The target, a DNA-binding helix-turn-helix protein from Acinetobacter: MNTKVNLPIYTEQQVKAIVRSIIESKDSNIYNEVVQVFEKPLIEELLIQERGNQTRVALRLGLNRGTLRKKLYTHGILNEGNV

The starting antibody Fv: VH: EVQLVESGGGLVQPGGSLRLSCAASGFTLSSYWMNWVRQAPGKGLEWVGEIGSKSDNNTTHYAESVKGRFTISRDDSKNSLYLQMNSLKTEDTAVYYCAREVPIETGDGSYALSLDPWGQGTTVTVSS VL: DIVMTQTPLSLSVTPGQPASISCKSSQSLSDGDGDNDLNWVLQKPGQSPQRLIYEASNRDSGVPDRFSGSGSGTDFTLKISRVEAEDVGVYYCMQLLDSITFGQGTKLEIK

The site was largely helical and rich in positive charge. The heavy chain faced target Q54, R65, R69, K70, Y73, T74 and the loop around E80, while light-chain CDR-L3 met target N64 through G66. Numbering runs sequentially along each chain rather than following an antibody scheme. All structures and binding effects described here were computed, not measured in a laboratory.

## Design 1: heavy-chain 33, light-chain 99

The thing to know about heavy-chain W to F at position 33, with light-chain S to F at position 99, was that the pair strengthened predicted binding over the start. The smaller ring at 33 still lay against target Q54 and R69, while F99 replaced a hydrogen bond to target R65 with packing. Heavy-chain E50 lost its salt bridge to target R69, and heavy-chain H61 lost its contacts. Aromatic rings pack well along arginine, which may have outweighed those losses, though neither substitution was tested alone. This became the current lead.

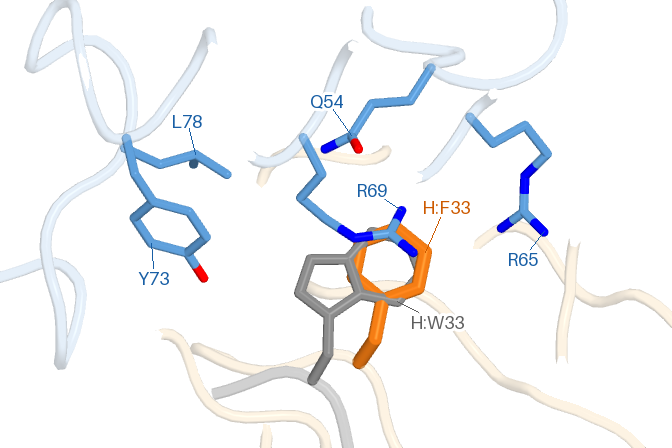
Heavy-chain W to F at position 33, with the old side chain gray, the new one orange, and target Q54, R65, R69, Y73 and L78 blue. Each close-up shows one of several predicted models, with close polar atoms joined by dashes; the discussion ignores those that don't recur across predictions.

## Design 2: heavy-chain 31 and 101

Against the target, heavy-chain S to Q at position 31 and E to Y at position 101 made for a far worse predicted binder. S31 had rested against target G81, and E101 had formed a salt bridge with target R69. Losing that charge pair was a plausible cause, but the new residues could not be placed reliably.

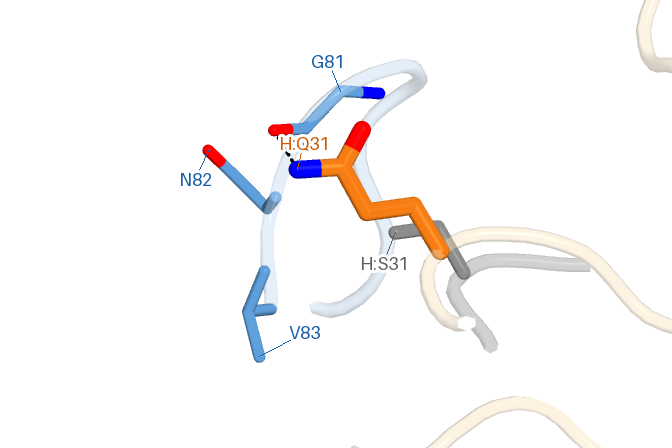
Heavy-chain S to Q at position 31, with target G81, N82 and V83.

## Design 3: heavy-chain 32 and 55

Given heavy-chain Y to H at position 32 and S to G at position 55, the variant was expected to roughly equal the current lead in binding. Histidine exchanged the tyrosine's contacts with target E80 and G81 for packing against N82, perhaps an even trade. Position 55 remained marginal. Neither substitution was kept.

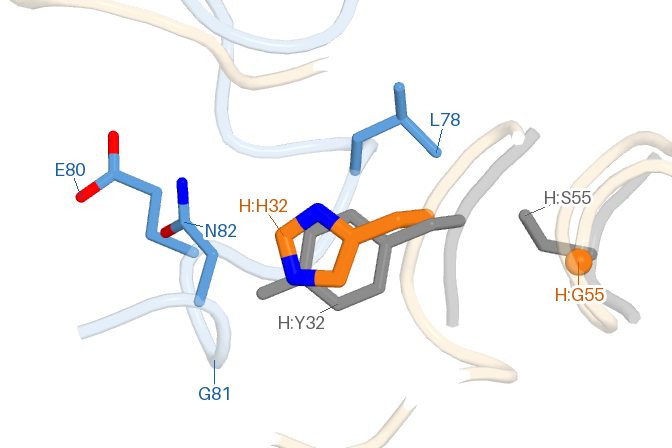
Heavy-chain Y to H at position 32 and S to G at position 55, with target L78, E80, G81 and N82.

## Design 4: heavy-chain 55

After heavy-chain S to T at position 55, the modelled interaction was essentially undisturbed. Threonine, also small and polar, only grazed target G52 and L78, as serine had. Heavy-chain H61 regained a hydrogen bond to target T55, but the current lead stayed.

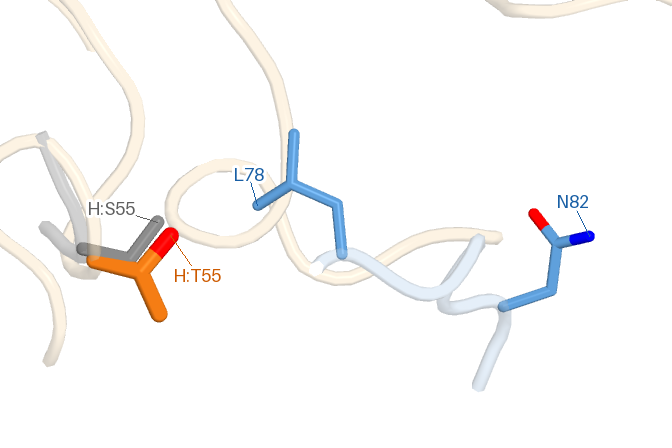
Heavy-chain S to T at position 55, with target L78 and N82.

## Design 5: light-chain 96

Predicted binding after light-chain L to N at position 96 was on par with that of the current lead. Both residues merely brushed target G66, probably explaining why polarity mattered little here. Leucine was retained.

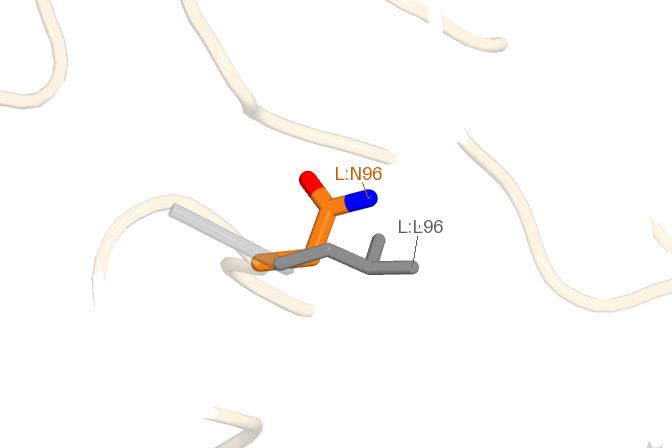
Light-chain L to N at position 96, with no target residue close enough to draw.

## Design 6: heavy-chain 111

With heavy-chain Y to H at position 111, predicted binding improved. This CDR-H3 residue kept its packing against target Y73 and T74 and added hydrogen bonds to the side chain and backbone of T74. Histidine's compact, polar ring apparently suited that spot. Heavy-chain T28 also gained contacts with target G81. This became the current lead.

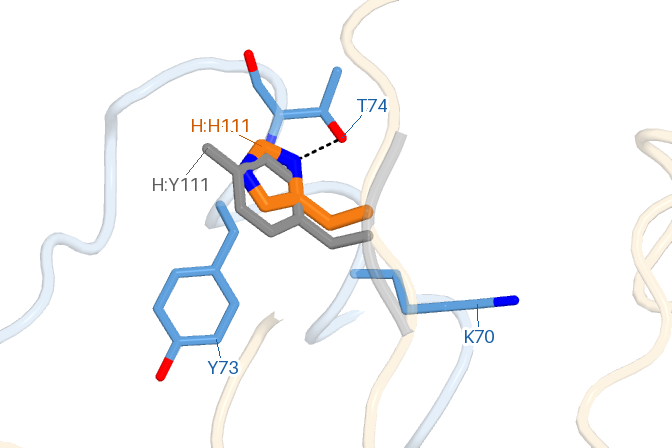
Heavy-chain Y to H at position 111, with target K70, Y73 and T74.

## Design 7: heavy-chain 53 and 55

The thing to know about heavy-chain S to D at position 53 and S to M at position 55 was that together they strengthened the predicted interaction. Neither CDR-H2 serine had engaged the target much. D53 now made a hydrogen bond to target Q54 and a salt bridge with R69, while the long, flexible M55 reached the hydrophobic target residues L47 and L78. Either could have driven the gain, which came despite the loss of heavy-chain T28's contacts. Both entered the current lead.

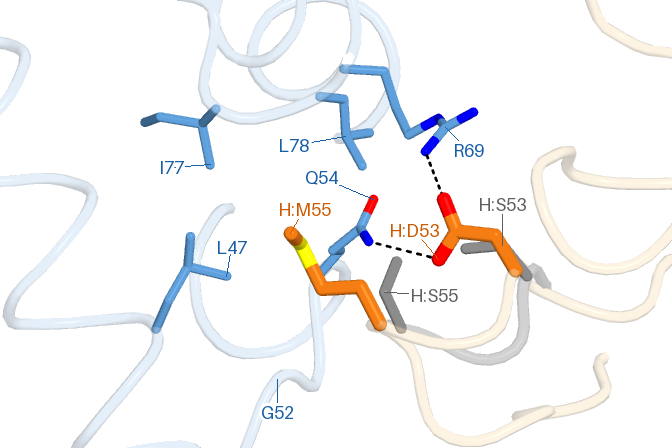
Heavy-chain S to D at position 53 and S to M at position 55, with target L47, Q54, R69 and L78.

## Design 8: heavy-chain 105 and 106

Against the target, heavy-chain E to K at position 105 and T to K at position 106 made for a binder predicted to be about unchanged. Neither position held a stable contact before or after, which probably made even a charge reversal tolerable. The lysines were not kept.

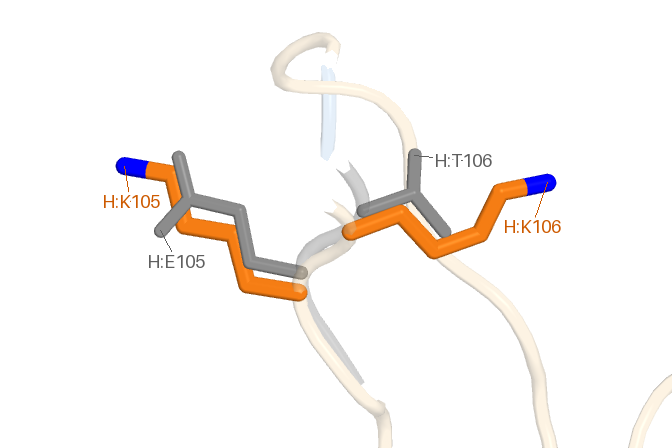
Heavy-chain E to K at position 105 and T to K at position 106, with no target residue near enough to show.

## Design 9: heavy-chain 110

Given heavy-chain S to M at position 110, the variant was expected to bind about as well as the current lead. Like serine, methionine only skimmed target T74, so its extra length seemed to find nothing to grip. Serine stayed.

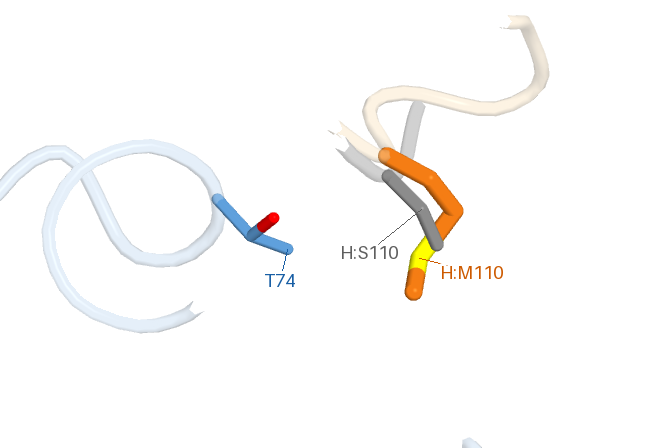
Heavy-chain S to M at position 110, with target T74.

## Design 10: heavy-chain 33 and 53

Due to heavy-chain F to T at position 33 and D to S at position 53, the computed interaction was undermined. F33 had packed against target Q54, R65 and R69, whereas threonine scarcely reached R69. Serine gave up D53's hydrogen bond and salt bridge. Both substitutions thus withdrew contacts from target Q54 and R69, and their costs could not be separated.

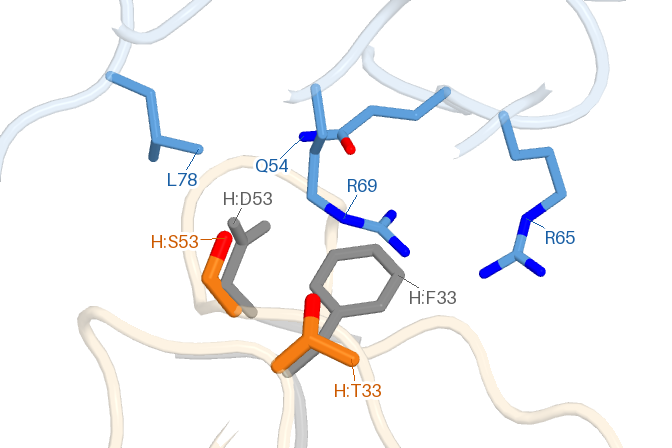
Heavy-chain F to T at position 33 and D to S at position 53, with target Q54, R65, R69 and L78.

## Design 11: heavy-chain 56 and 109

Predicted binding after heavy-chain D to S at position 56 and G to N at position 109 was far worse than that of the current lead. S56 still touched target Q54 but lacked aspartate's hydrogen bond to its backbone. Position 109 stayed peripheral, yet the backbone of heavy-chain H111 lost a hydrogen bond to target T74. Glycine permits unusual backbone angles, so replacing it may have disturbed CDR-H3, although either substitution could have been responsible.

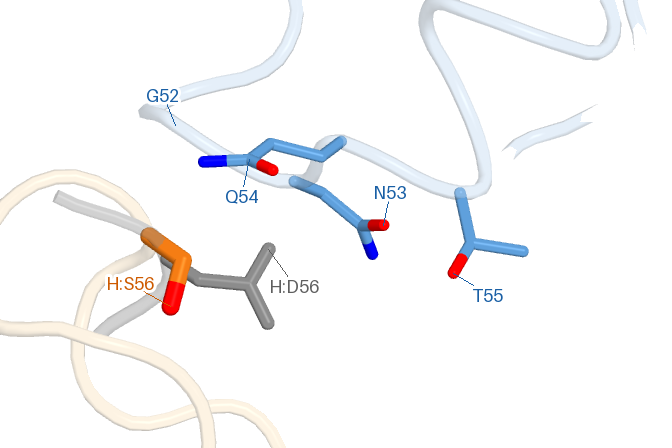
Heavy-chain D to S at position 56, with target G52, N53, Q54 and T55.

## Design 12: heavy-chain 103

With heavy-chain P to E at position 103, predicted binding weakened sharply. Proline had nestled against target Y73 and E80. Glutamate kept the Y73 contact but put a negative charge beside E80, and heavy-chain H111 lost hydrogen bonds to target T74. Repulsion was a likely cause, perhaps compounded by losing proline's rigidity.

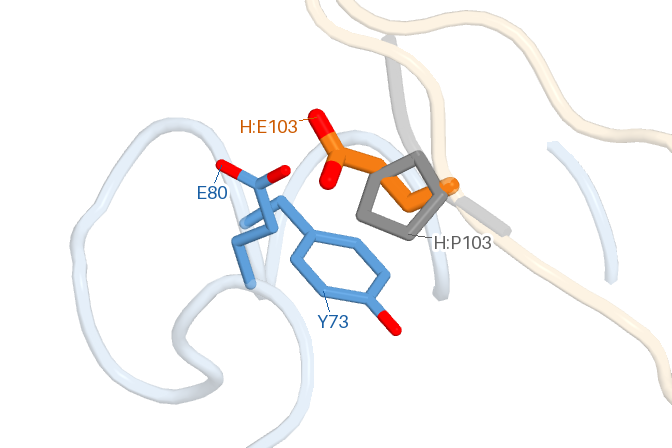
Heavy-chain P to E at position 103, with target Y73 and E80.

## Design 13: heavy-chain 102 and 110

The thing to know about heavy-chain V to T at position 102 and S to T at position 110 was that they left predicted binding about where it stood. Position 102 still had no lasting contact. T110 packed against target T74, which serine had only grazed, but this apparently added little. Neither was kept.

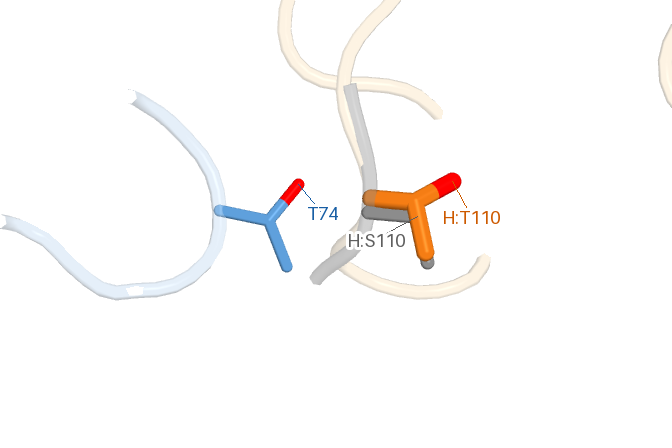
Heavy-chain S to T at position 110, with target T74.

## Design 14: heavy-chain 55 and 109

Against the target, heavy-chain M to W at position 55 and G to L at position 109 made for a much poorer predicted binder. Tryptophan retained methionine's contact with target L78 but lost L47. L109 made only glancing contacts, and the heavy-chain H111 backbone again lost its bond to target T74. A poorly fitting ring, the missing glycine, or both could explain the drop.

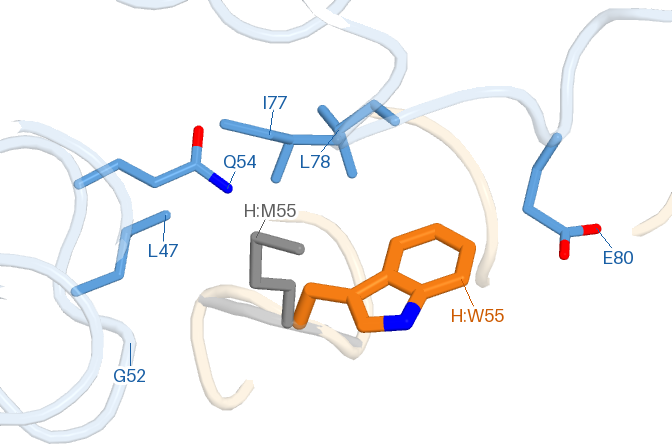
Heavy-chain M to W at position 55, with target L47, I77 and L78.

## Design 15: heavy-chain 50, light-chain 97

Given heavy-chain E to P at position 50 and light-chain L to S at position 97, the variant was expected to fall short of the current lead in binding. Proline removed the salt bridge to target R65, and heavy-chain N57 lost its hydrogen bond to the target R51 backbone. S97 kept the backbone bond to target G66 and exchanged packing against N64 for a hydrogen bond. The lost charge pair was a reasonable suspect, though it was not isolated.

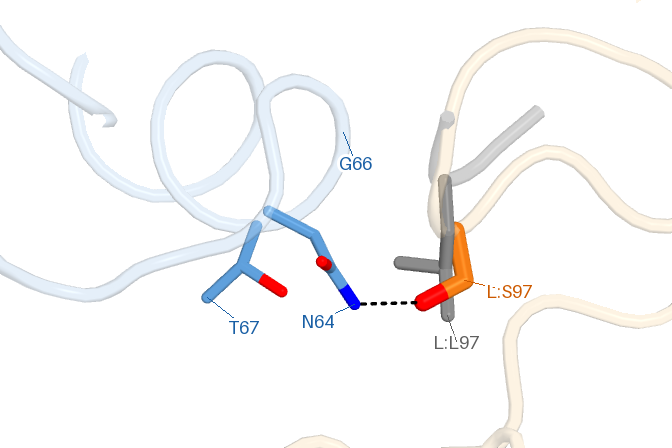
Light-chain L to S at position 97, with target N64, G66 and T67.

## Design 16: heavy-chain 56 and 106

Due to heavy-chain D to N at position 56 and T to S at position 106, the modelled interaction was severely undermined. N56 preserved aspartate's contacts with target Q54, and position 106 remained unengaged. The heavy-chain H111 backbone lost its bond to target T74, but the contacts hardly explained so large a fall. Since position 106 had tolerated lysine, and both designs replacing D56 fared badly, its negative charge may have mattered near this basic site.

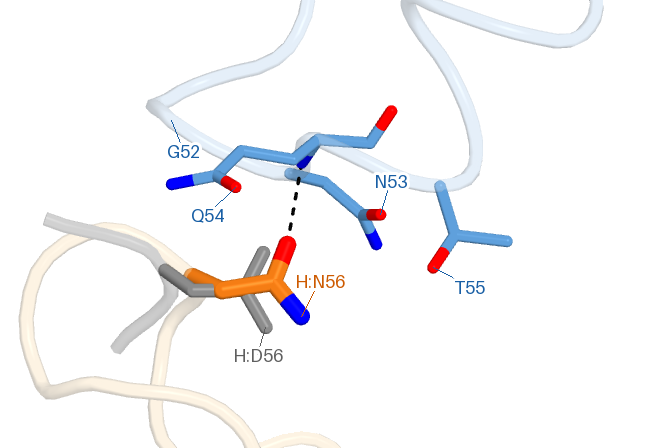
Heavy-chain D to N at position 56, with target G52, N53, Q54 and T55.

## The overall best

Design 7 finished on top, predicted to bind far better than the start, with moderate confidence in its modelled interface. It carried the new heavy-chain residues F33, D53, M55 and H111, plus light-chain F99.

Its sequence: VH: EVQLVESGGGLVQPGGSLRLSCAASGFTLSSYFMNWVRQAPGKGLEWVGEIGDKMDNNTTHYAESVKGRFTISRDDSKNSLYLQMNSLKTEDTAVYYCAREVPIETGDGSHALSLDPWGQGTTVTVSS VL: DIVMTQTPLSLSVTPGQPASISCKSSQSLSDGDGDNDLNWVLQKPGQSPQRLIYEASNRDSGVPDRFSGSGSGTDFTLKISRVEAEDVGVYYCMQLLDFITFGQGTKLEIK

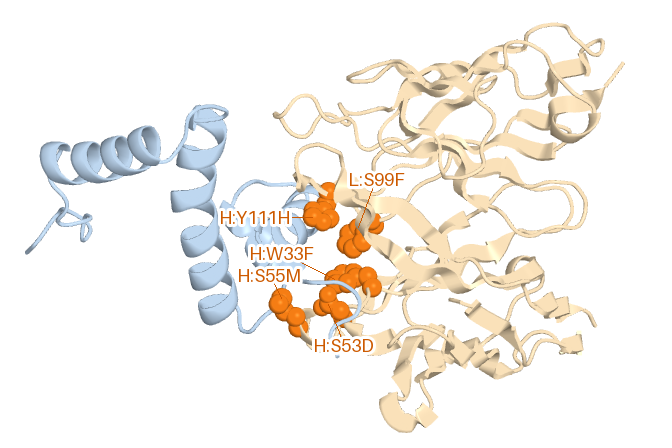
The whole final complex, with the target pale blue, the binder pale orange, and side chains that differ from the start as orange spheres.

## What this target wants

The predictions favored acidic and aromatic side chains around the target's arginines. Heavy-chain E50 paired with target R65, and heavy-chain D53 and E101 with target R69, while heavy-chain F33 and light-chain F99 supplied rings for packing. On the heavy chain, they also favored aspartate at 56 beside target Q54, a flexible hydrophobic residue at 55 spanning target L47 and L78, proline at 103 against target Y73, and histidine at 111 for hydrogen bonds to target T74.

The predictions argued against placing an acid near target E80. With less certainty, because those substitutions came in pairs, they disfavored removing the interface acids, losing the ring at heavy-chain 33, putting tryptophan at heavy-chain 55, or replacing heavy-chain G109. The substitutions tried at heavy-chain 102, 105 and 110 and light-chain 96, all at or beyond the edge of the interface, offered no clear predicted gain.